Biochemist: The target is the molybdopterin synthase catalytic subunit from Planctomycetota: MTTSAQQNNDCFIETALHEGPVSISPLGWPADCGAECIFLGRTRLESHPKRGLLQRIIYHTYHEMAETKLNEIAIAASQKFPIRAIRIIHAHGPVPPSHASVLIQTATPHRSESFAATKFVIDTLKHAVPIWKQEIWADNSSTWVKGCIAHDLDEHGQSQDPNHDPDQHRHHTPPLDLPYNP

The starting nanobody, numbered sequentially along its chain, is: QVQLQESGGGLVQAGGSLRLSCATSTHLSDDYVVAWFRQAPGKEREFVAVLLLAIDSADYANSVKNRFTISRDNAKNTVYLQMNSLKPEDTAVYYCAARVLEKPRFSEKDFDNWGQGTQVTVSS

Folding the sequences together gives this model.
Amino acid sequence: MTTSAQQNNDCFIETALHEGPVSISPLGWPADCGAECIFLGRTRLESHPKRGLLQRIIYHTYHEMAETKLNEIAIAASQKFPIRAIRIIHAHGPVPPSHASVLIQTATPHRSESFAATKFVIDTLKHAVPIWKQEIWADNSSTWVKGCIAHDLDEHGQSQDPNHDPDQHRHHTPPLDLPYNP
Amino acid sequence: QVQLQESGGGLVQAGGSLRLSCATSTHLSDDYVVAWFRQAPGKEREFVAVLLLAIDSADYANSVKNRFTISRDNAKNTVYLQMNSLKPEDTAVYYCAARVLEKPRFSEKDFDNWGQGTQVTVSS
Repeated sequence: MTTSAQQNNDCFIETALHEGPVSISPLGWPADCGAECIFLGRTRLESHPKRGLLQRIIYHTYHEMAETKLNEIAIAASQKFPIRAIRIIHAHGPVPPSHASVLIQTATPHRSESFAATKFVIDTLKHAVPIWKQEIWADNSSTWVKGCIAHDLDEHGQSQDPNHDPDQHRHHTPPLDLPYNP
Repeated sequence: QVQLQESGGGLVQAGGSLRLSCATSTHLSDDYVVAWFRQAPGKEREFVAVLLLAIDSADYANSVKNRFTISRDNAKNTVYLQMNSLKPEDTAVYYCAARVLEKPRFSEKDFDNWGQGTQVTVSS
């Protein structure tokens, strides 16, 4: 009875683990909300110099604990932000490049709360939920990605996650005006 | 075939510390998870902590987070549970368990190698 759609003050809460990629579905829209934030965590297409192209990420989950922690995160978010509806769905099993492994939807009266709530959820999810990523490469080798659980920092304060790209922040480029044809 | 043996349990005062050891009969490959569970009298067995050996990735039950630390020593084929700030509620038999991650969804029932347990008693 820890997952209730009627938890505290009419906030609709939905949390789930889904086999395979996740996709957006409409929320039942609360009339007093003027903003919805939708976050999709998608698998980037990557190429390893020795292993080839990334074929898929397999998400391993300790299932009952992951379900419980997703619900706890949704409840915590609904208590911290003026959320009227929240959905958190995470994949288990294989997710190929370009497909989504996590969906977060929040509905709030105004947009700043929706952005803040969604960021809180994704940041908390990465640290709190027992989900591990197994990257499967073209040569059929695999590598494990420590999720957003912090590593012990080395003597220079740097992450020891071998799959973490420490240059992602330094390589941030503003969106380019590229052809878009979905 | 992999045998697990816990040690390090005992009687401790509230606020104290213990370190449990789980010795494995062979070196475990990187695709194993090792977990600690506990069972108090009259209660169902509950999850405490889990470690994915490939990357030393740990997760904890909320009731023990920030007090307990799971770790390993590959040279000794041993996984540890460091338990700090112990409370009477932590009194239980502690079990280590292991399994290979081969299916992407797993639960307590999927652990197929279990130790015999070690008693931890925390007095007030």

Structural biologist: The structures and binding outcomes here are all predictions, with no measurements behind them.

Biochemist: True or false: in the first round, the nanobody mutation S57V would favor binding.

Structural biologist: False; it is predicted to disfavor binding. S57 in CDR2 hydrogen-bonds to the target's W132 and rests against it. The variant has no reliable pose, but valine's inability to make that bond may be the cost.

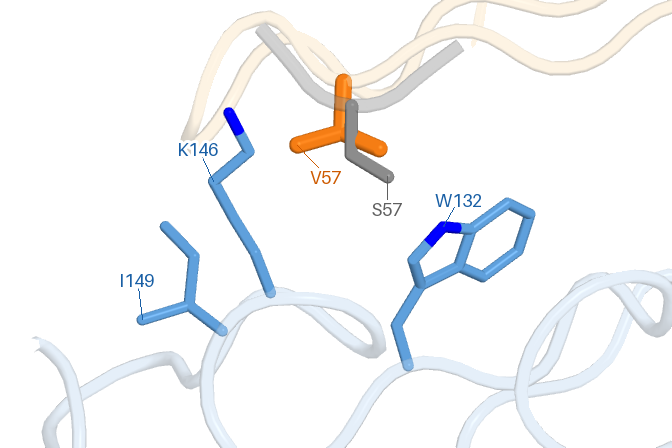
S57V near target W132, K146 and I149, with the old side chain gray, the new one orange and target residues blue. Here and below, any dashes link polar atoms that lie close in one sampled model; the text goes by what most predictions agree on, which may be fewer bonds.

Biochemist: What is the expected effect of S57Q, R105Q and F106H together?

Structural biologist: They are expected to diminish binding greatly. In the parent's CDR3, R105 hydrogen-bonds to target H63, while F106 lies against target T61, Y62 and W132. Losing a charge and a hydrophobic ring could both hurt, but position 57 changes too, and the new contacts are uncertain.

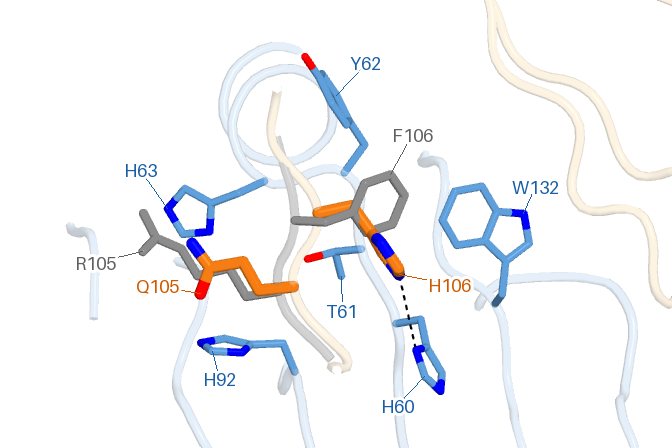
F106H and R105Q near target Y62, H63, H92 and W132.

Biochemist: Is the R105K, E108L, D110S variant predicted to bind more strongly?

Structural biologist: No, it appears to bind far more weakly. Lysine may not reproduce arginine's fit against target H63 and H92. E108 only grazes target Y62 and D110 has no lasting contact, but neither CDR3 position can be cleared of blame.

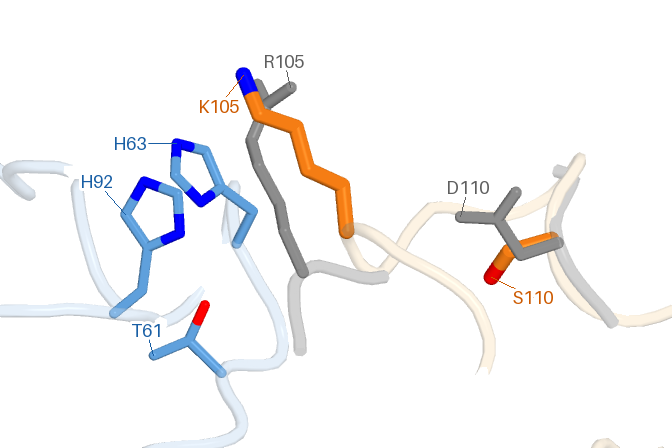
R105K and D110S overlaid on the parent's pose, with target T61, H63 and H92.

Biochemist: What are A58W, D59L and S107N likely to do?

Structural biologist: Likely diminish binding sharply. The parent's D59 sits against target P130, A58 brushes target I149, and S107 skims target Y62 and E64. Tryptophan might crowd the interface, though the variant cannot be placed well enough to tell.

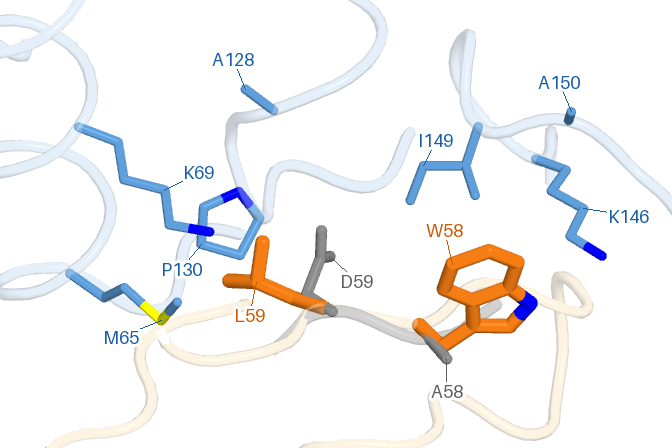
D59L and A58W on the parent's pose, near target K69, P130 and I149.

Biochemist: True or false: S107R alone would favor binding.

Structural biologist: False; the prediction is weaker binding. Arginine at this CDR3 position might seem suited to the target's acidic E64, yet no convincing pose emerges. Serine's light contacts don't explain the loss.

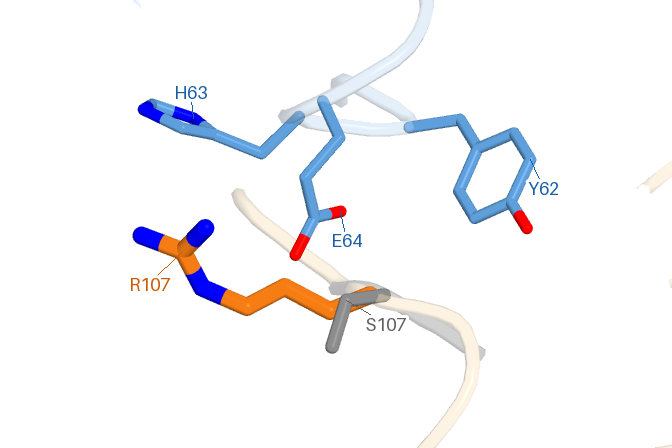
S107R on the parent's pose, beside target Y62, H63 and E64.

Biochemist: What effect should I expect from P104V?

Structural biologist: A large predicted drop in binding. P104 makes a backbone hydrogen bond with T61 on a target strand and touches target G93. Proline's rigidity may hold CDR3 in shape for that pairing, as valine would not.

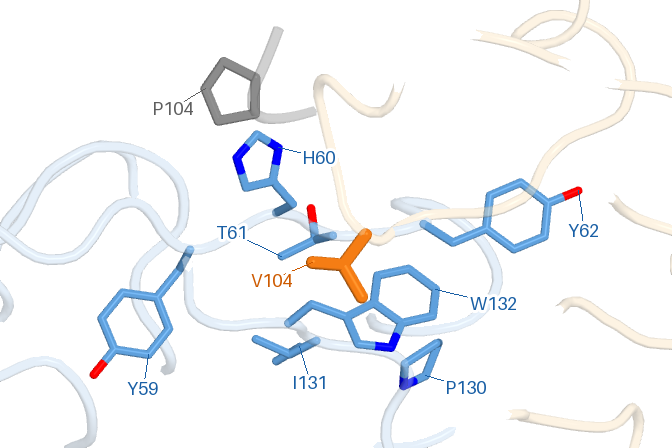
P104V on the parent's pose, near target H60, T61 and Y62.

Biochemist: Is the V50T, S57Y, R105S variant predicted to bind more strongly?

Structural biologist: No, it appears much weaker, with no dependable pose. V50 and S57 both meet target W132, so added polarity and bulk may spoil that fit. Serine also lacks R105's reach toward target H63. These effects cannot be separated.

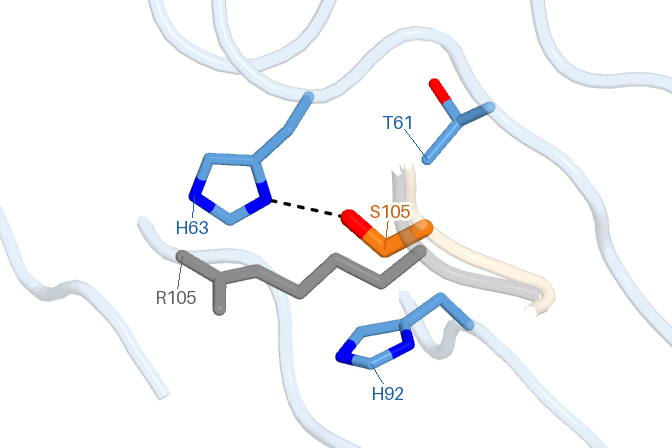
R105S near target T61, H63 and H92.

Biochemist: What's L101H likely to do?

Structural biologist: Likely diminish binding greatly. L101 in CDR3 nestles against the rings of target H60 and W144. A more polar histidine probably suits that aromatic surface less well.

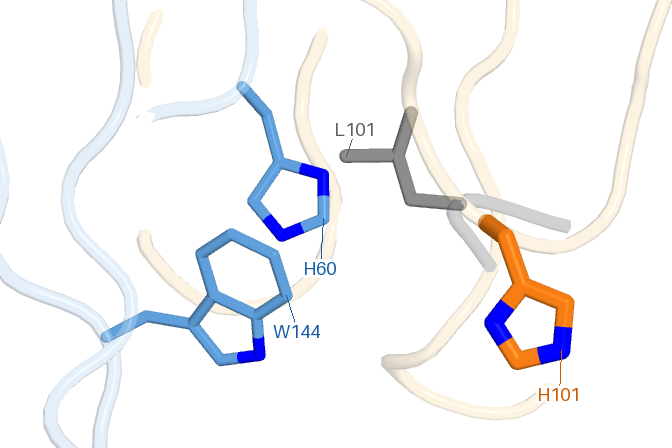
L101H on the parent's pose, beside target H60 and W144.

Biochemist: True or false: V100T would favor binding.

Structural biologist: False; it is predicted to disfavor binding strongly. V100 has no steady contact with the target, so the interface doesn't explain this. It might support CDR3's shape.

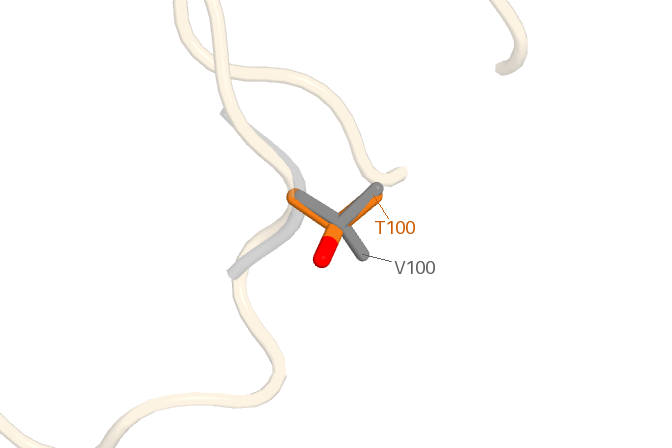
V100T on the parent's pose, with no target residue close enough to draw.

Biochemist: What is the expected effect of L52A, S57N and D59N?

Structural biologist: They are expected to enhance binding, and this CDR2 variant becomes the parent. A52 keeps leucine's contact with target W132 but gives up W144. N57 preserves the hydrogen bond to W132, and N59 still rests on target P130.

Elsewhere, the binder's I55 gains contact with W132, N62 hydrogen-bonds to target K69, and P104 reaches target I58. Less bulk and charge may let the nanobody settle better, but no single mutation can take the credit.

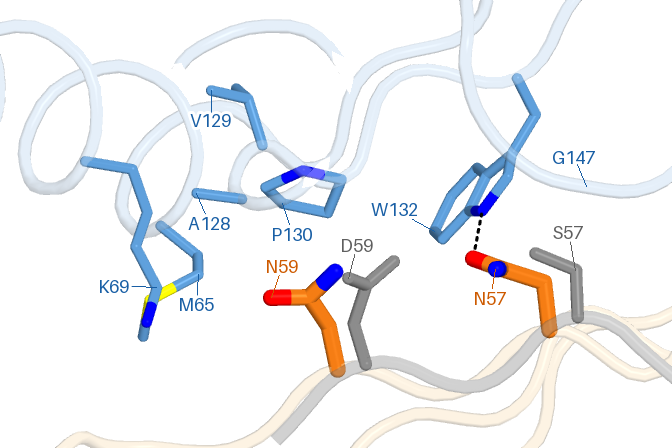
D59N and S57N near target K69, A128, P130 and W132.

Biochemist: Is F111Y predicted to bind more strongly than this new parent?

Structural biologist: No, it appears far weaker. F111 in CDR3 only brushes target Y62, which hardly explains so large a loss. Perhaps there is no room for the added hydroxyl.

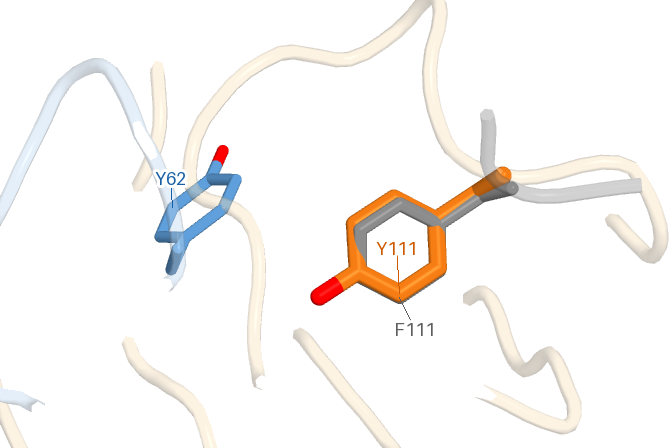
F111Y on the parent's pose, beside target Y62.

Biochemist: What's E108S likely to do?

Structural biologist: Likely enhance binding greatly, so it is carried forward. Glutamate merely grazes target Y62 and E64, whereas serine hydrogen-bonds to both and adds a bond from its backbone to E64. Removing a negative charge beside E64 plausibly relieves repulsion. The binder's V33 and L101 also gain contact with target W132, while framework F37 loses Y62.

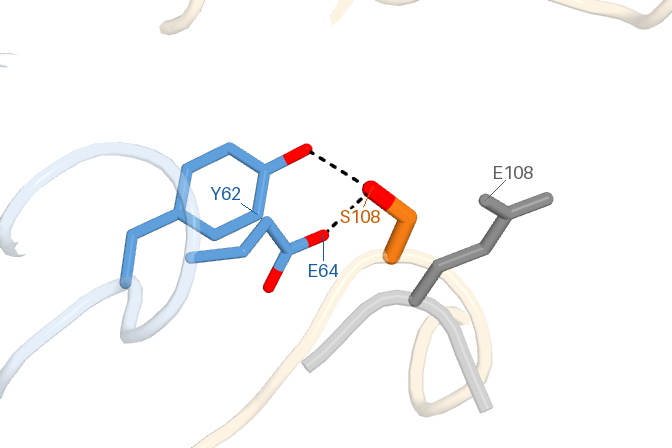
E108S beside target Y62 and E64.

Biochemist: True or false: L101H, E102Y and F111Y together would favor binding.

Structural biologist: False; binding is predicted to fall steeply. The parent's L101 now touches target H60, W132 and W144, and F111 leans on target Y62. L101H and F111Y each fare badly alone in earlier rounds, so we learn little about E102, which skims H60.

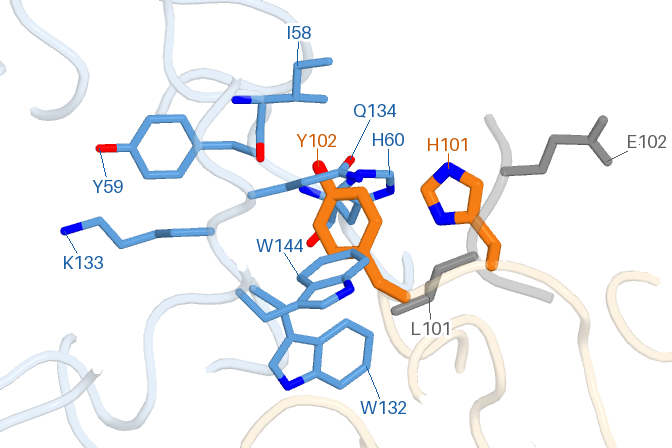
L101H and E102Y on the parent's pose, near target H60, W132 and W144.

Biochemist: What is the expected effect of S107H?

Structural biologist: It is expected to have essentially none, so the parent stays. Where serine makes only glancing contact, histidine settles against target H63 and E64, but the binder's R105 loses its hydrogen bond to H63. The gain and loss may cancel.

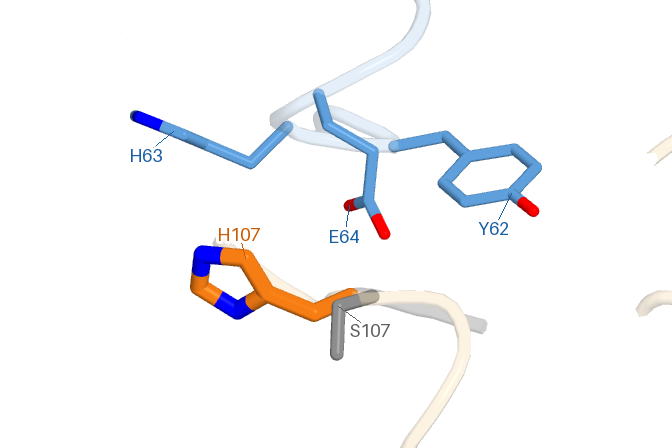
S107H beside target Y62, H63 and E64.

Biochemist: Is the A52L, N57S, N59D variant predicted to bind more strongly?

Structural biologist: No, it appears far weaker. Restoring the original CDR2 leaves no trustworthy pose, even with S108 present. The parent's N59 now hydrogen-bonds to the backbone of target A128, and aspartate could not donate such a bond. That may contribute, though positions 52 and 57 also change against target W132.

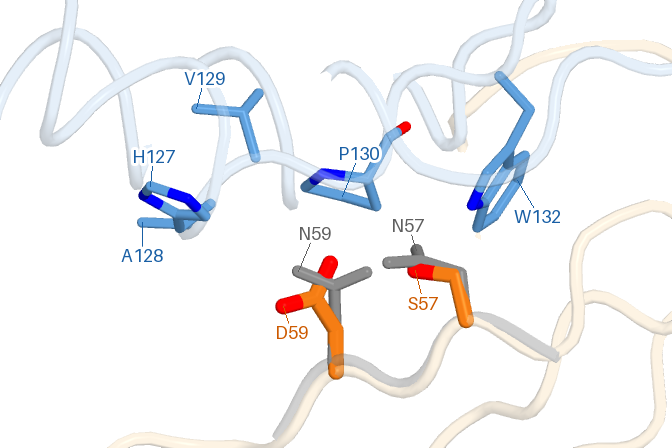
N59D and N57S on the parent's pose, near target A128, P130 and W132.

Biochemist: Which design comes out best overall?

Structural biologist: The one carrying L52A, S57N, D59N and E108S. It is predicted to bind far better than the start, with moderate confidence in its interface. Its sequence is: QVQLQESGGGLVQAGGSLRLSCATSTHLSDDYVVAWFRQAPGKEREFVAVLALAIDNANYANSVKNRFTISRDNAKNTVYLQMNSLKPEDTAVYYCAARVLEKPRFSSKDFDNWGQGTQVTVSS

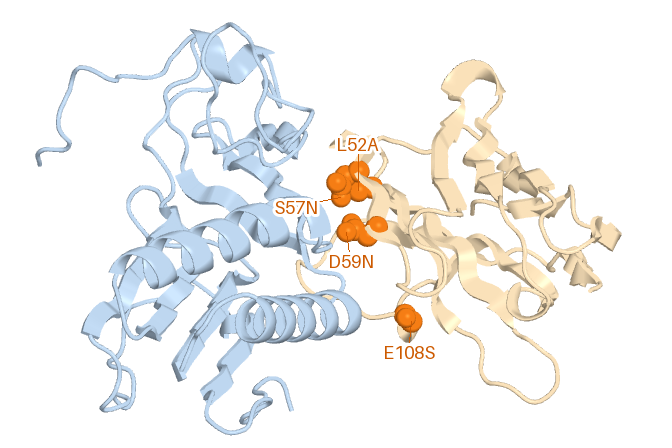
The final complex, with the target pale blue, the binder pale orange and the mutated side chains as orange spheres.

Biochemist: So what does this target want from a binder?

Structural biologist: The predictions favor hydrophobic cover for its Y62, W132 and W144, supplied by the binder's F47, V50, I55, L101, F106 and F111. They favor keeping P104 and F106, whose backbones pair with target T61, and R105 beside target H63.

Around that core they favor compact, neutral side chains: serine at 108 to bond with target Y62 and E64, and the combination of alanine at 52 with asparagines at 57 and 59. They argue against glutamate facing E64, valine at 57 or 104, arginine at 107, and the more polar replacements V100T, L101H and F111Y, even where direct contact is slight or absent.